# Side-chain swaps in a minibinder against NADH dehydrogenase iron-sulfur protein 3

The target is mitochondrial NADH dehydrogenase [ubiquinone] iron-sulfur protein 3, from Bilateria.

Target sequence: MLFLPATVRQQNDVIHKQLSAFGEYVAEILPKYVQQVQVTCFNELEICIHPDGIIPVLTFLRDHTNAQFKSLSDLTAVDIPTRQNRFEIVYNLLSLRFNSRVRVKTYTDELTPLESSVSVYKASNWYEREIWDMFGVFFANHPDLRRILTDYGFEGHPFRKDFPLSGYVEVGVW

Starting binder: EKISKKDLRKIYEILLENYDEFKENPNQQYVKHYYNFKKYLDEKRLRIVMKYLLAIMYKFAGNGTYEEMYEEYKKLQ

The predicted pose of the binder on its target:
Amino acid sequence: MLFLPATVRQQNDVIHKQLSAFGEYVAEILPKYVQQVQVTCFNELEICIHPDGIIPVLTFLRDHTNAQFKSLSDLTAVDIPTRQNRFEIVYNLLSLRFNSRVRVKTYTDELTPLESSVSVYKASNWYEREIWDMFGVFFANHPDLRRILTDYGFEGHPFRKDFPLSGYVEVGVW
Amino acid sequence: EKISKKDLRKIYEILLENYDEFKENPNQQYVKHYYNFKKYLDEKRLRIVMKYLLAIMYKFAGNGTYEEMYEEYKKLQ
């Protein structure tokens, strides 16, 4: 019977505490944008942010001396239909300098554009197009923005048929 | 949940006034109008207006024509 050595358990505890401290530091520095910080049972730091904070938070994490998350390893979306803001957007960041990963999460719906992160990570270009393809999430200031609707026509996106264009209410104040 | 006739007429007017830009770059036009409406509409009204704007843009962005959109606009008289 093999047991994990005490040094392995102590190393995992140190890593967890370091991630928690860094996450709390980010929340203290960017309180306007950071909504929640947590470290998962797999020692993965997650930072939930307001959508308005995409560029400031990602730029901070990329450029700050003690962070240097210069690589975007993945950008994904998850559809959580029970939420009002149903689309969870997840930025997976890597700092080779500190051998660390962080997930930055934000939420949106089908109507509210998110700022494109291409200005911070060039790799975002392809990922944001794929998220548009799968979920219909708009990315403001995306370099290929004009092509997104026209590339797919009207077959692949959810809400075109939800609105009765002949149905209206005679009480309108604009 | 339903849009007023006045708001719906305004959506058509905006899209018709910007028809060439809409056909060339519909995503950019959506984002532009989203932030323009956000300046003076509360969030509840903004969401209603943007739902209908998006539906109309989907209907006409591909094979739609100015004349077809104008005919739909005229029905709101």

Nothing here is measured: every structure and every effect on binding is a model's prediction.

## The binder's N-terminal end and neighbouring contacts

The first variant, K5I/K51Q/Y58V, seems to hurt predicted binding relative to the parent sequence, meaning the best design so far. Binder K5 lies against target Y168, shares a backbone hydrogen bond with V169 and forms a salt bridge with E170, and isoleucine keeps none of this. Binder Q51 still meets target L111, but the short V58 reaches only F154, where tyrosine also covers L149 and H157. The binder shifts, and either loss could contribute.

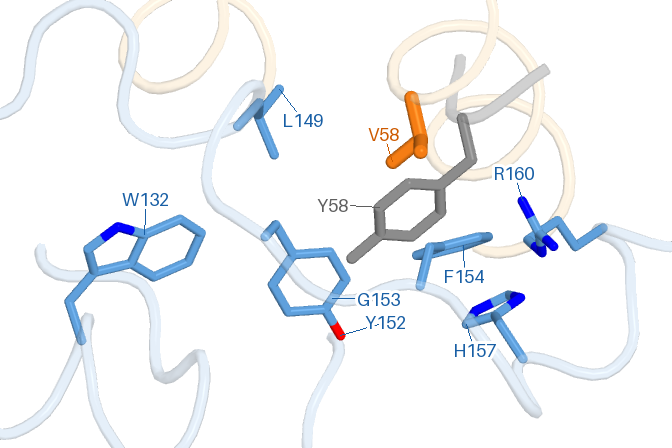
Y58V near target L149, F154 and H157, with the old side chain gray, the new one orange and target residues blue. In every panel, a dashed line is a polar contact in that particular model; the text goes by what most predictions agree on, which may be fewer bonds.

For S4Y/D7L, predicted affinity declines from that of the parent sequence. Binder S4 only grazes target Y168, V169 and V171, and binder D7 brushes W174. With larger, more hydrophobic side chains here, the binder cannot be placed reliably. Such faint original contacts do not explain why.

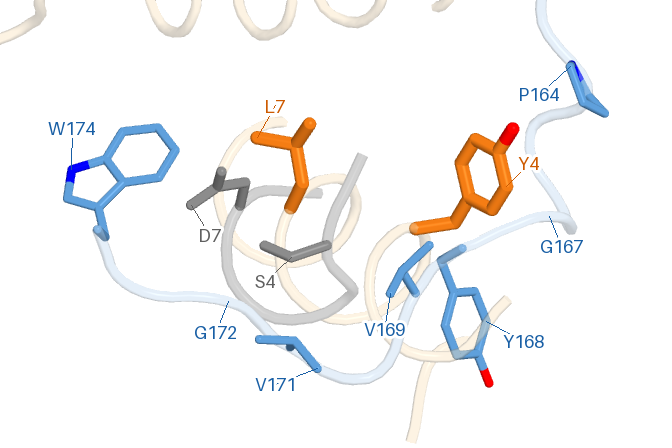
S4Y/D7L laid onto the earlier pose, beside target Y168, V169, V171 and W174.

The binder next receives I3F/Y34D/A61Y, and the computed outcome is a large decline. In the parent sequence, I3 makes a backbone hydrogen bond with target V169, Y34 rests on target T112 and P113, and A61 has no lasting partner. The variant has no dependable pose. Trading the ring at 34 for a short acid may remove useful packing, though the added bulk at 3 and 61 could also interfere.

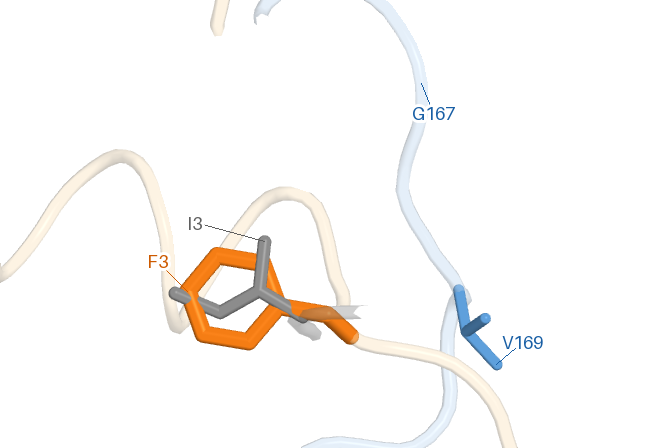
I3F overlaid on the earlier pose, near target G167 and V169.

## Helices 2 and 3 across the target surface

If the binder takes on Y30F/L76V, its engagement is predicted to stay about the same. Binder F30 keeps the ring contacts with target L111 and F138 but loses the hydrogen bond to the L111 backbone. Binder position 76 gives up a faint touch on target Y168, and the pose moves. The hydroxyl at 30 appears dispensable in this setting, but without a gain the starting design remains the parent sequence.

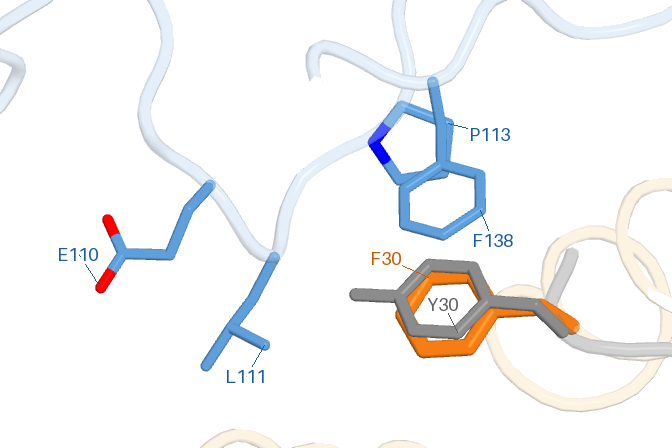
Y30F among target E110, L111, P113 and F138.

A55E/A61G seems to help binding in the model, and both swaps enter the parent sequence. Binder A55 sits against target F163, whereas E55 only skims P164 and L165; binder G61 comes lightly against target F154. As the binder resettles, its N27 gains a hydrogen bond to the backbone of target F139, and its Y58 leaves F154. The benefit may come from this repositioning, since neither new residue makes a substantial contact.

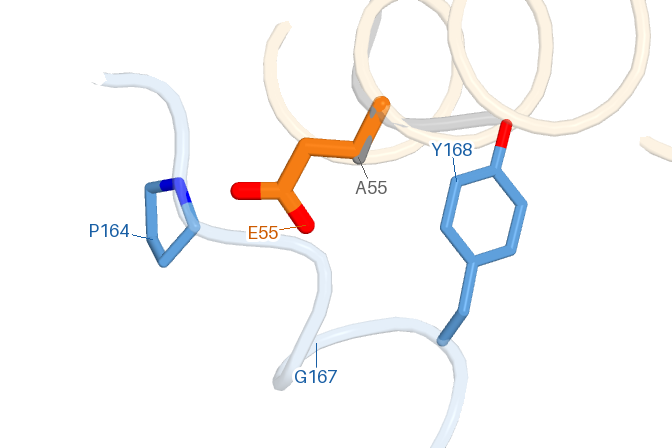
A55E near target P164, G167 and Y168, with the old binder laid onto the new pose.

With V31R/K59V, expected affinity falls far below that of the parent sequence. Binder V31 nestles against target P113 and A140, while binder K59 just reaches F159, L165 and Y168. No convincing placement emerges for the variant. A long, charged arginine plausibly suits the small nonpolar patch poorly, although its effect cannot be separated from that of K59V.

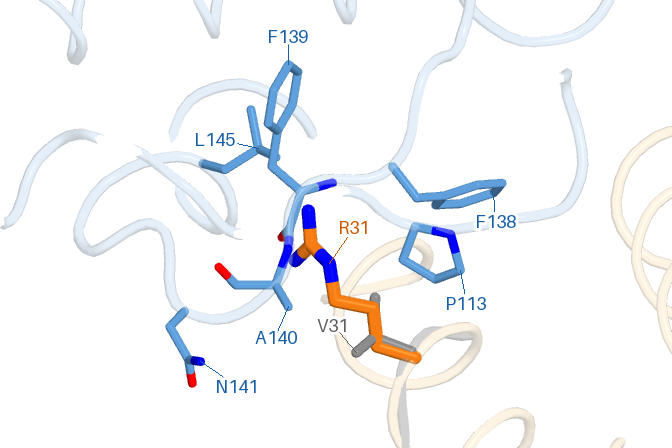
V31R superimposed on the earlier pose, facing target P113, F138 and A140.

The swaps N27H/Q77N are made, and the predicted outcome is an improvement, so both are carried forward. Binder H27 retains asparagine's contacts with target F138 and L145 and its hydrogen bond to the F139 backbone, and adds packing against W132 and F139. In the adjusted pose, binder Q28 meets target R146 and binder V31 reaches F138. Position 77 stays off the target, which makes histidine the likelier contributor: its ring offers a broad face while still hydrogen bonding.

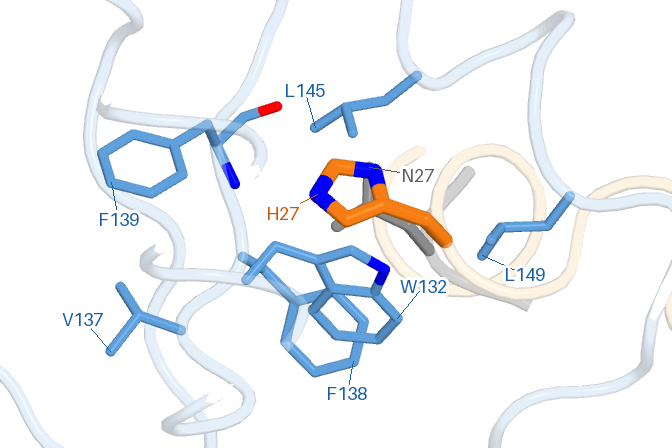
N27H beside target W132, F138, F139 and L145.

Given F22S/Y58E, the binder is expected to engage far more weakly. Binder F22 has no regular target contact and Y58 now only brushes target R160, yet the variant lacks a trustworthy pose. The contacts explain little. Removing large aromatic residues may weaken the binder's own fold, and placing an acid near R160 evidently does not compensate.

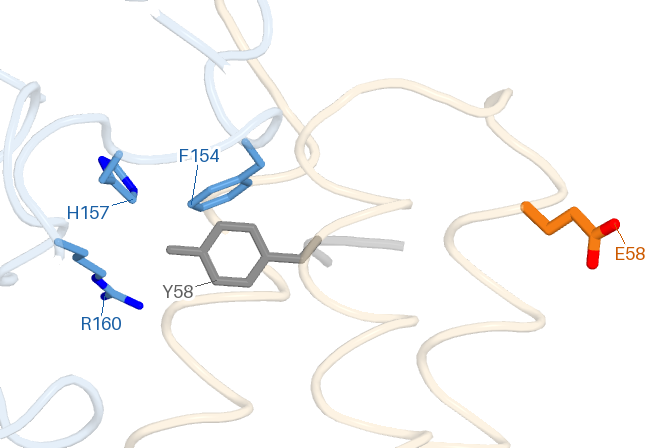
Y58E set onto the earlier pose, near target F154, H157 and R160.

H27N/G61A, which restores two starting residues, seems to hurt modelled binding badly. Binder N27 holds only target L145, losing W132, F138 and F139 along with the backbone hydrogen bond. The binder slides so that its P26 and Y58 lean on target L149, with A61 grazing L149 and T150, while its Q28 leaves R146 and its V31 leaves F138. Asparagine can bond to F139 in the earlier G61 design, so both reversions may share in this loss.

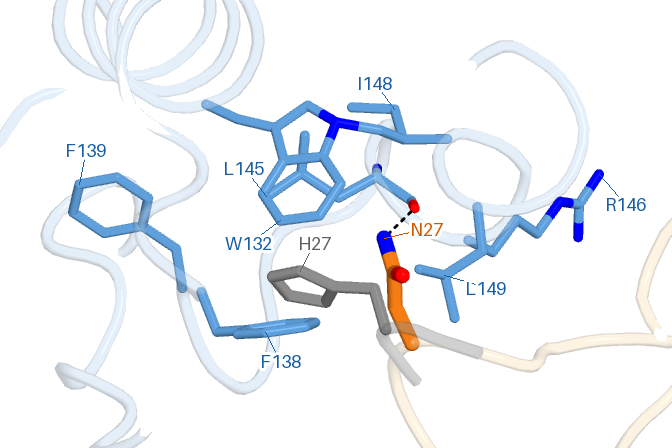
H27N with target W132, F138, F139, L145 and L149.

## Around target L111, P113 and F138

The affinity predicted for Y34M/K51F marks a steep decline from the parent sequence. Binder Y34 covers target T112 and P113, and binder K51 lies along L111; after the swaps, the binder's position is uncertain. Aromatic rings stack well on proline, which methionine may not reproduce, and a rigid phenylalanine may not fit where flexible lysine does.

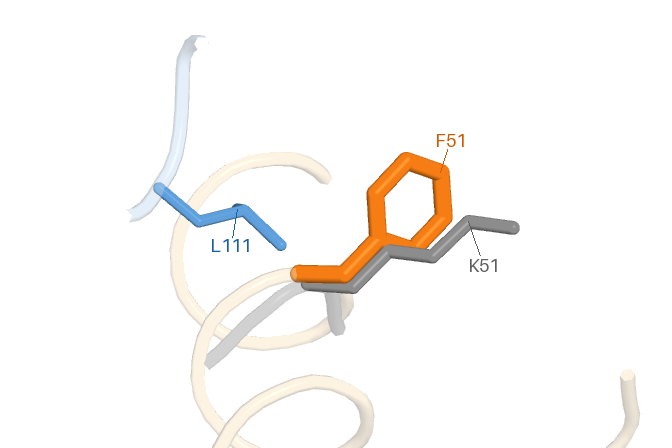
K51F laid onto the earlier pose, next to target L111.

The next change is Q28N/Q29L/L76V. Computed binding improves, and all three swaps join the parent sequence. Binder N28 gives up glutamine's contact with target R146, and positions 29 and 76 have no persistent target partner before or after. The pose shifts, but the contacts do not account for the gain. An indirect effect on how helix 2 sits is possible.

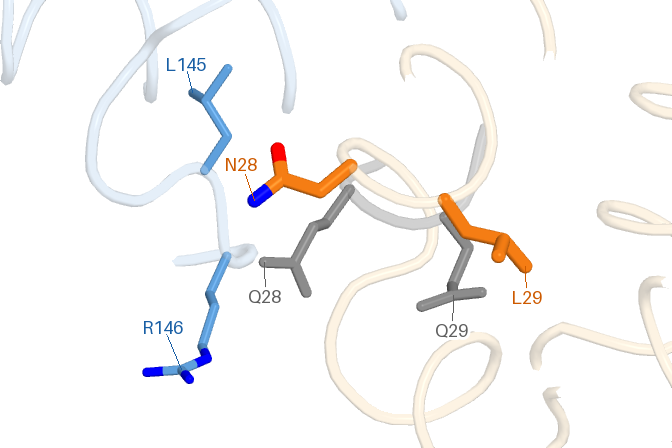
Q28N/Q29L near target L145 and R146.

If the binder adopts V31M/R47F, the model expects severely impaired engagement. Binder V31 fits against target P113, F138 and A140, while binder R47 forms a salt bridge with D109 and lies against L111. The variant cannot be positioned with confidence. Phenylalanine cannot pair with the aspartate, and methionine may be too long for the space that valine fills.

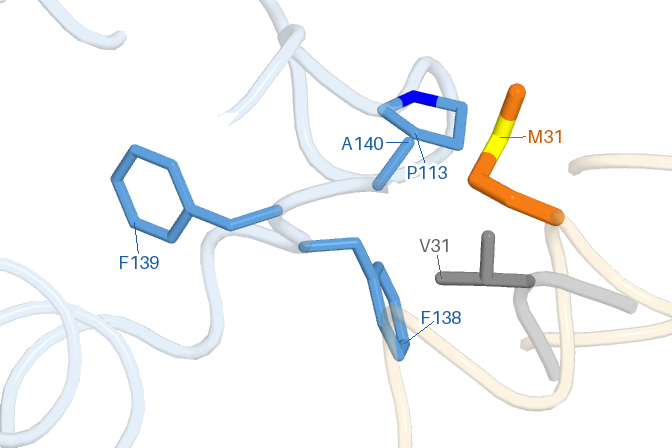
V31M overlaid on the earlier pose, among target P113, F138 and A140.

V31Y/R47Y seems to do great harm to predicted binding. The same contacts are at stake, and again no reliable complex results. Tyrosine at binder position 47 can donate a hydrogen bond but has no positive charge for target D109, and at 31 it probably crowds target P113 and A140. Because both variants alter both positions, neither shows which matters more.

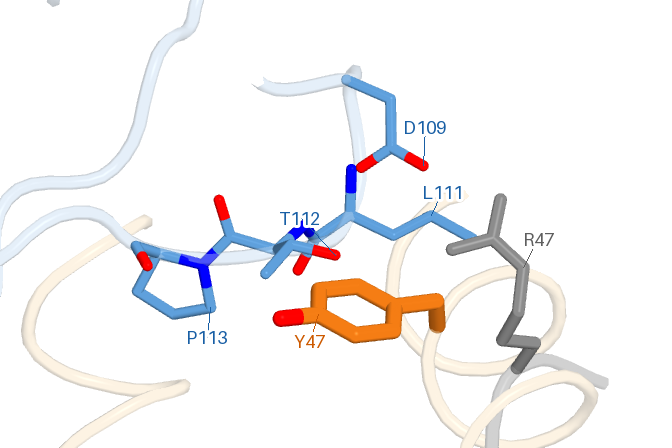
R47Y superimposed on the earlier pose, beside target D109 and L111.

For N28L/Y30M, computed affinity drops far beneath that of the parent sequence. Binder position 28 remains out of contact. Binder M30 touches target P113 and F138 but loses both the packing and the backbone hydrogen bond at L111, and binder Y35 slips off P113 as the pose changes. Since the earlier F30 variant loses that hydrogen bond without apparent cost, the ring's contact with L111 may be the greater loss, though N28L could contribute.

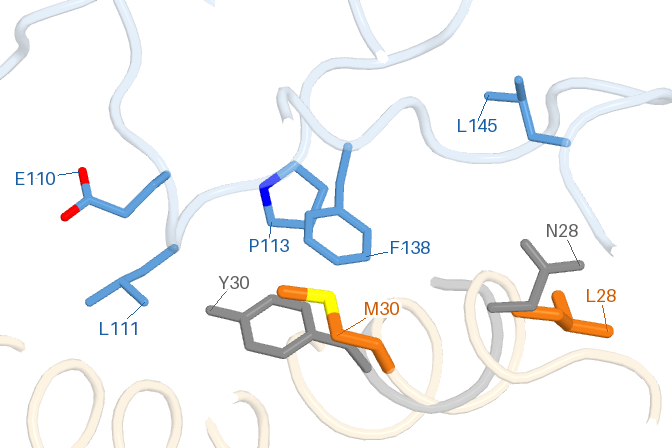
N28L/Y30M with target L111, P113, F138 and L145.

The binder is given V31S/Y34R/I56L, and the predicted result is a large decline with no well-defined pose. In the parent sequence, V31 and Y34 both press on target P113, while I56 makes no sustained target contact. A small polar serine and a charged arginine would probably cover this largely nonpolar surface less well.

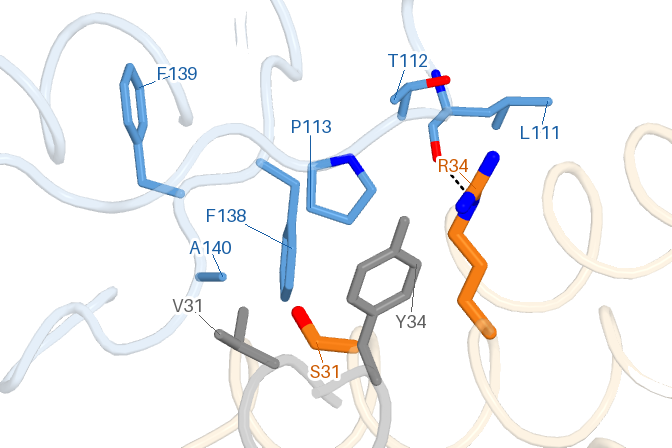
V31S/Y34R facing target T112, P113, F138 and A140.

Should the binder take on H27Q/H33Y/L53M, its engagement is predicted to suffer greatly. Binder Q27 still meets target W132, F138 and L145 and adds L149, but loses both packing and hydrogen bonding at F139. The pose moves, and binder Y35 parts from target A140. Both amide replacements for H27 thus coincide with losing F139, suggesting that the ring holds this bond in place better. Binder positions 33 and 53 stay clear of the target but could act through the fold.

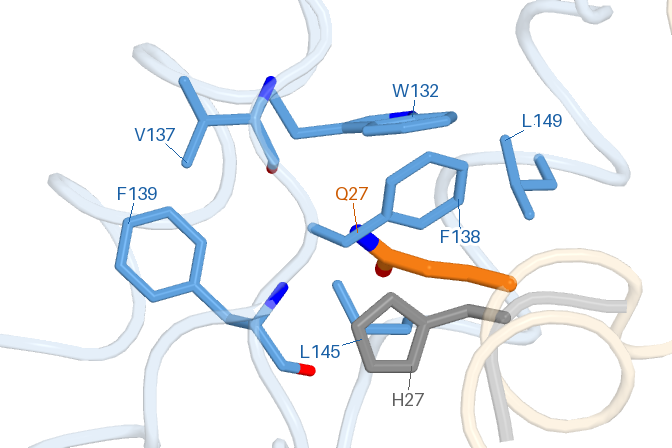
H27Q among target W132, F138, F139, L145 and L149.

S4F/K51V seems to weaken modelled binding sharply, leaving the binder without a credible placement. Binder S4 has no stable target contact in the parent sequence, whereas K51 rests against target L111. Valine may be too short to reach that leucine, and its branched side chain is less favourable in a helix. An effect of F4 cannot be excluded.

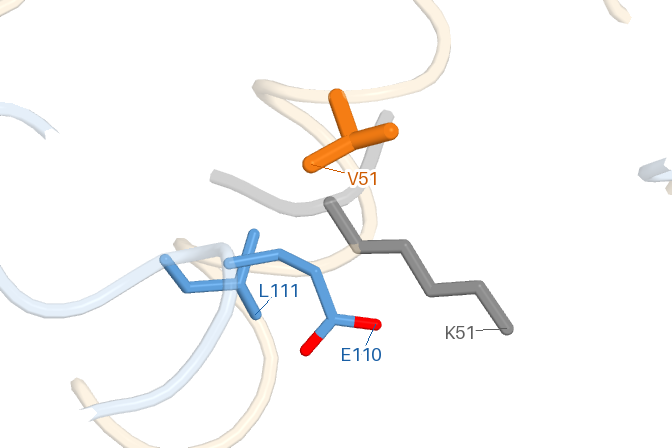
K51V set onto the earlier pose, near target E110 and L111.

## The interface as a whole

The best design carries N27H/Q28N/Q29L/A55E/A61G/L76V/Q77N. It is predicted to bind far better than the start, and its interface is modelled with confidence.

Final binder: EKISKKDLRKIYEILLENYDEFKENPHNLYVKHYYNFKKYLDEKRLRIVMKYLLEIMYKFGGNGTYEEMYEEYKKVN

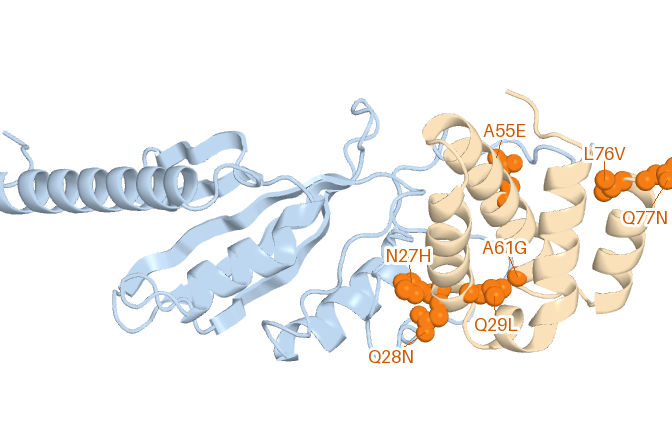
The final complex, with the target pale blue, the binder pale orange and side chains that differ from the start as orange spheres.

The predictions favor a binder that lays helix 2 across target L111, P113 and F138, with support from helix 3; the initial N-terminal contacts do not persist. At binder position 27 they favor histidine, which packs against target W132, F138 and L145 while hydrogen bonding to the F139 backbone. Position 30 appears to want an aromatic ring on target L111 and F138, and position 31 a compact nonpolar residue such as valine against P113, F138 and A140. Binder Y34 and Y35 complete the cover over P113.

On helix 3, the favored arrangement pairs binder R47 with target D109 and runs the long K51 side chain along L111. Binder L54 supplies nonpolar packing on target F138, and binder Y58 both rests on and hydrogen bonds to H157. Binder E55 and G61 are worth keeping together, although their benefit looks indirect.

Because the swaps come in groups, these preferences remain inferences. The predictions disfavor variants with bulky or polar residues at 31, without the rings at 27, 30, 34 or 58, or without the long, positively charged side chains at 47 and 51.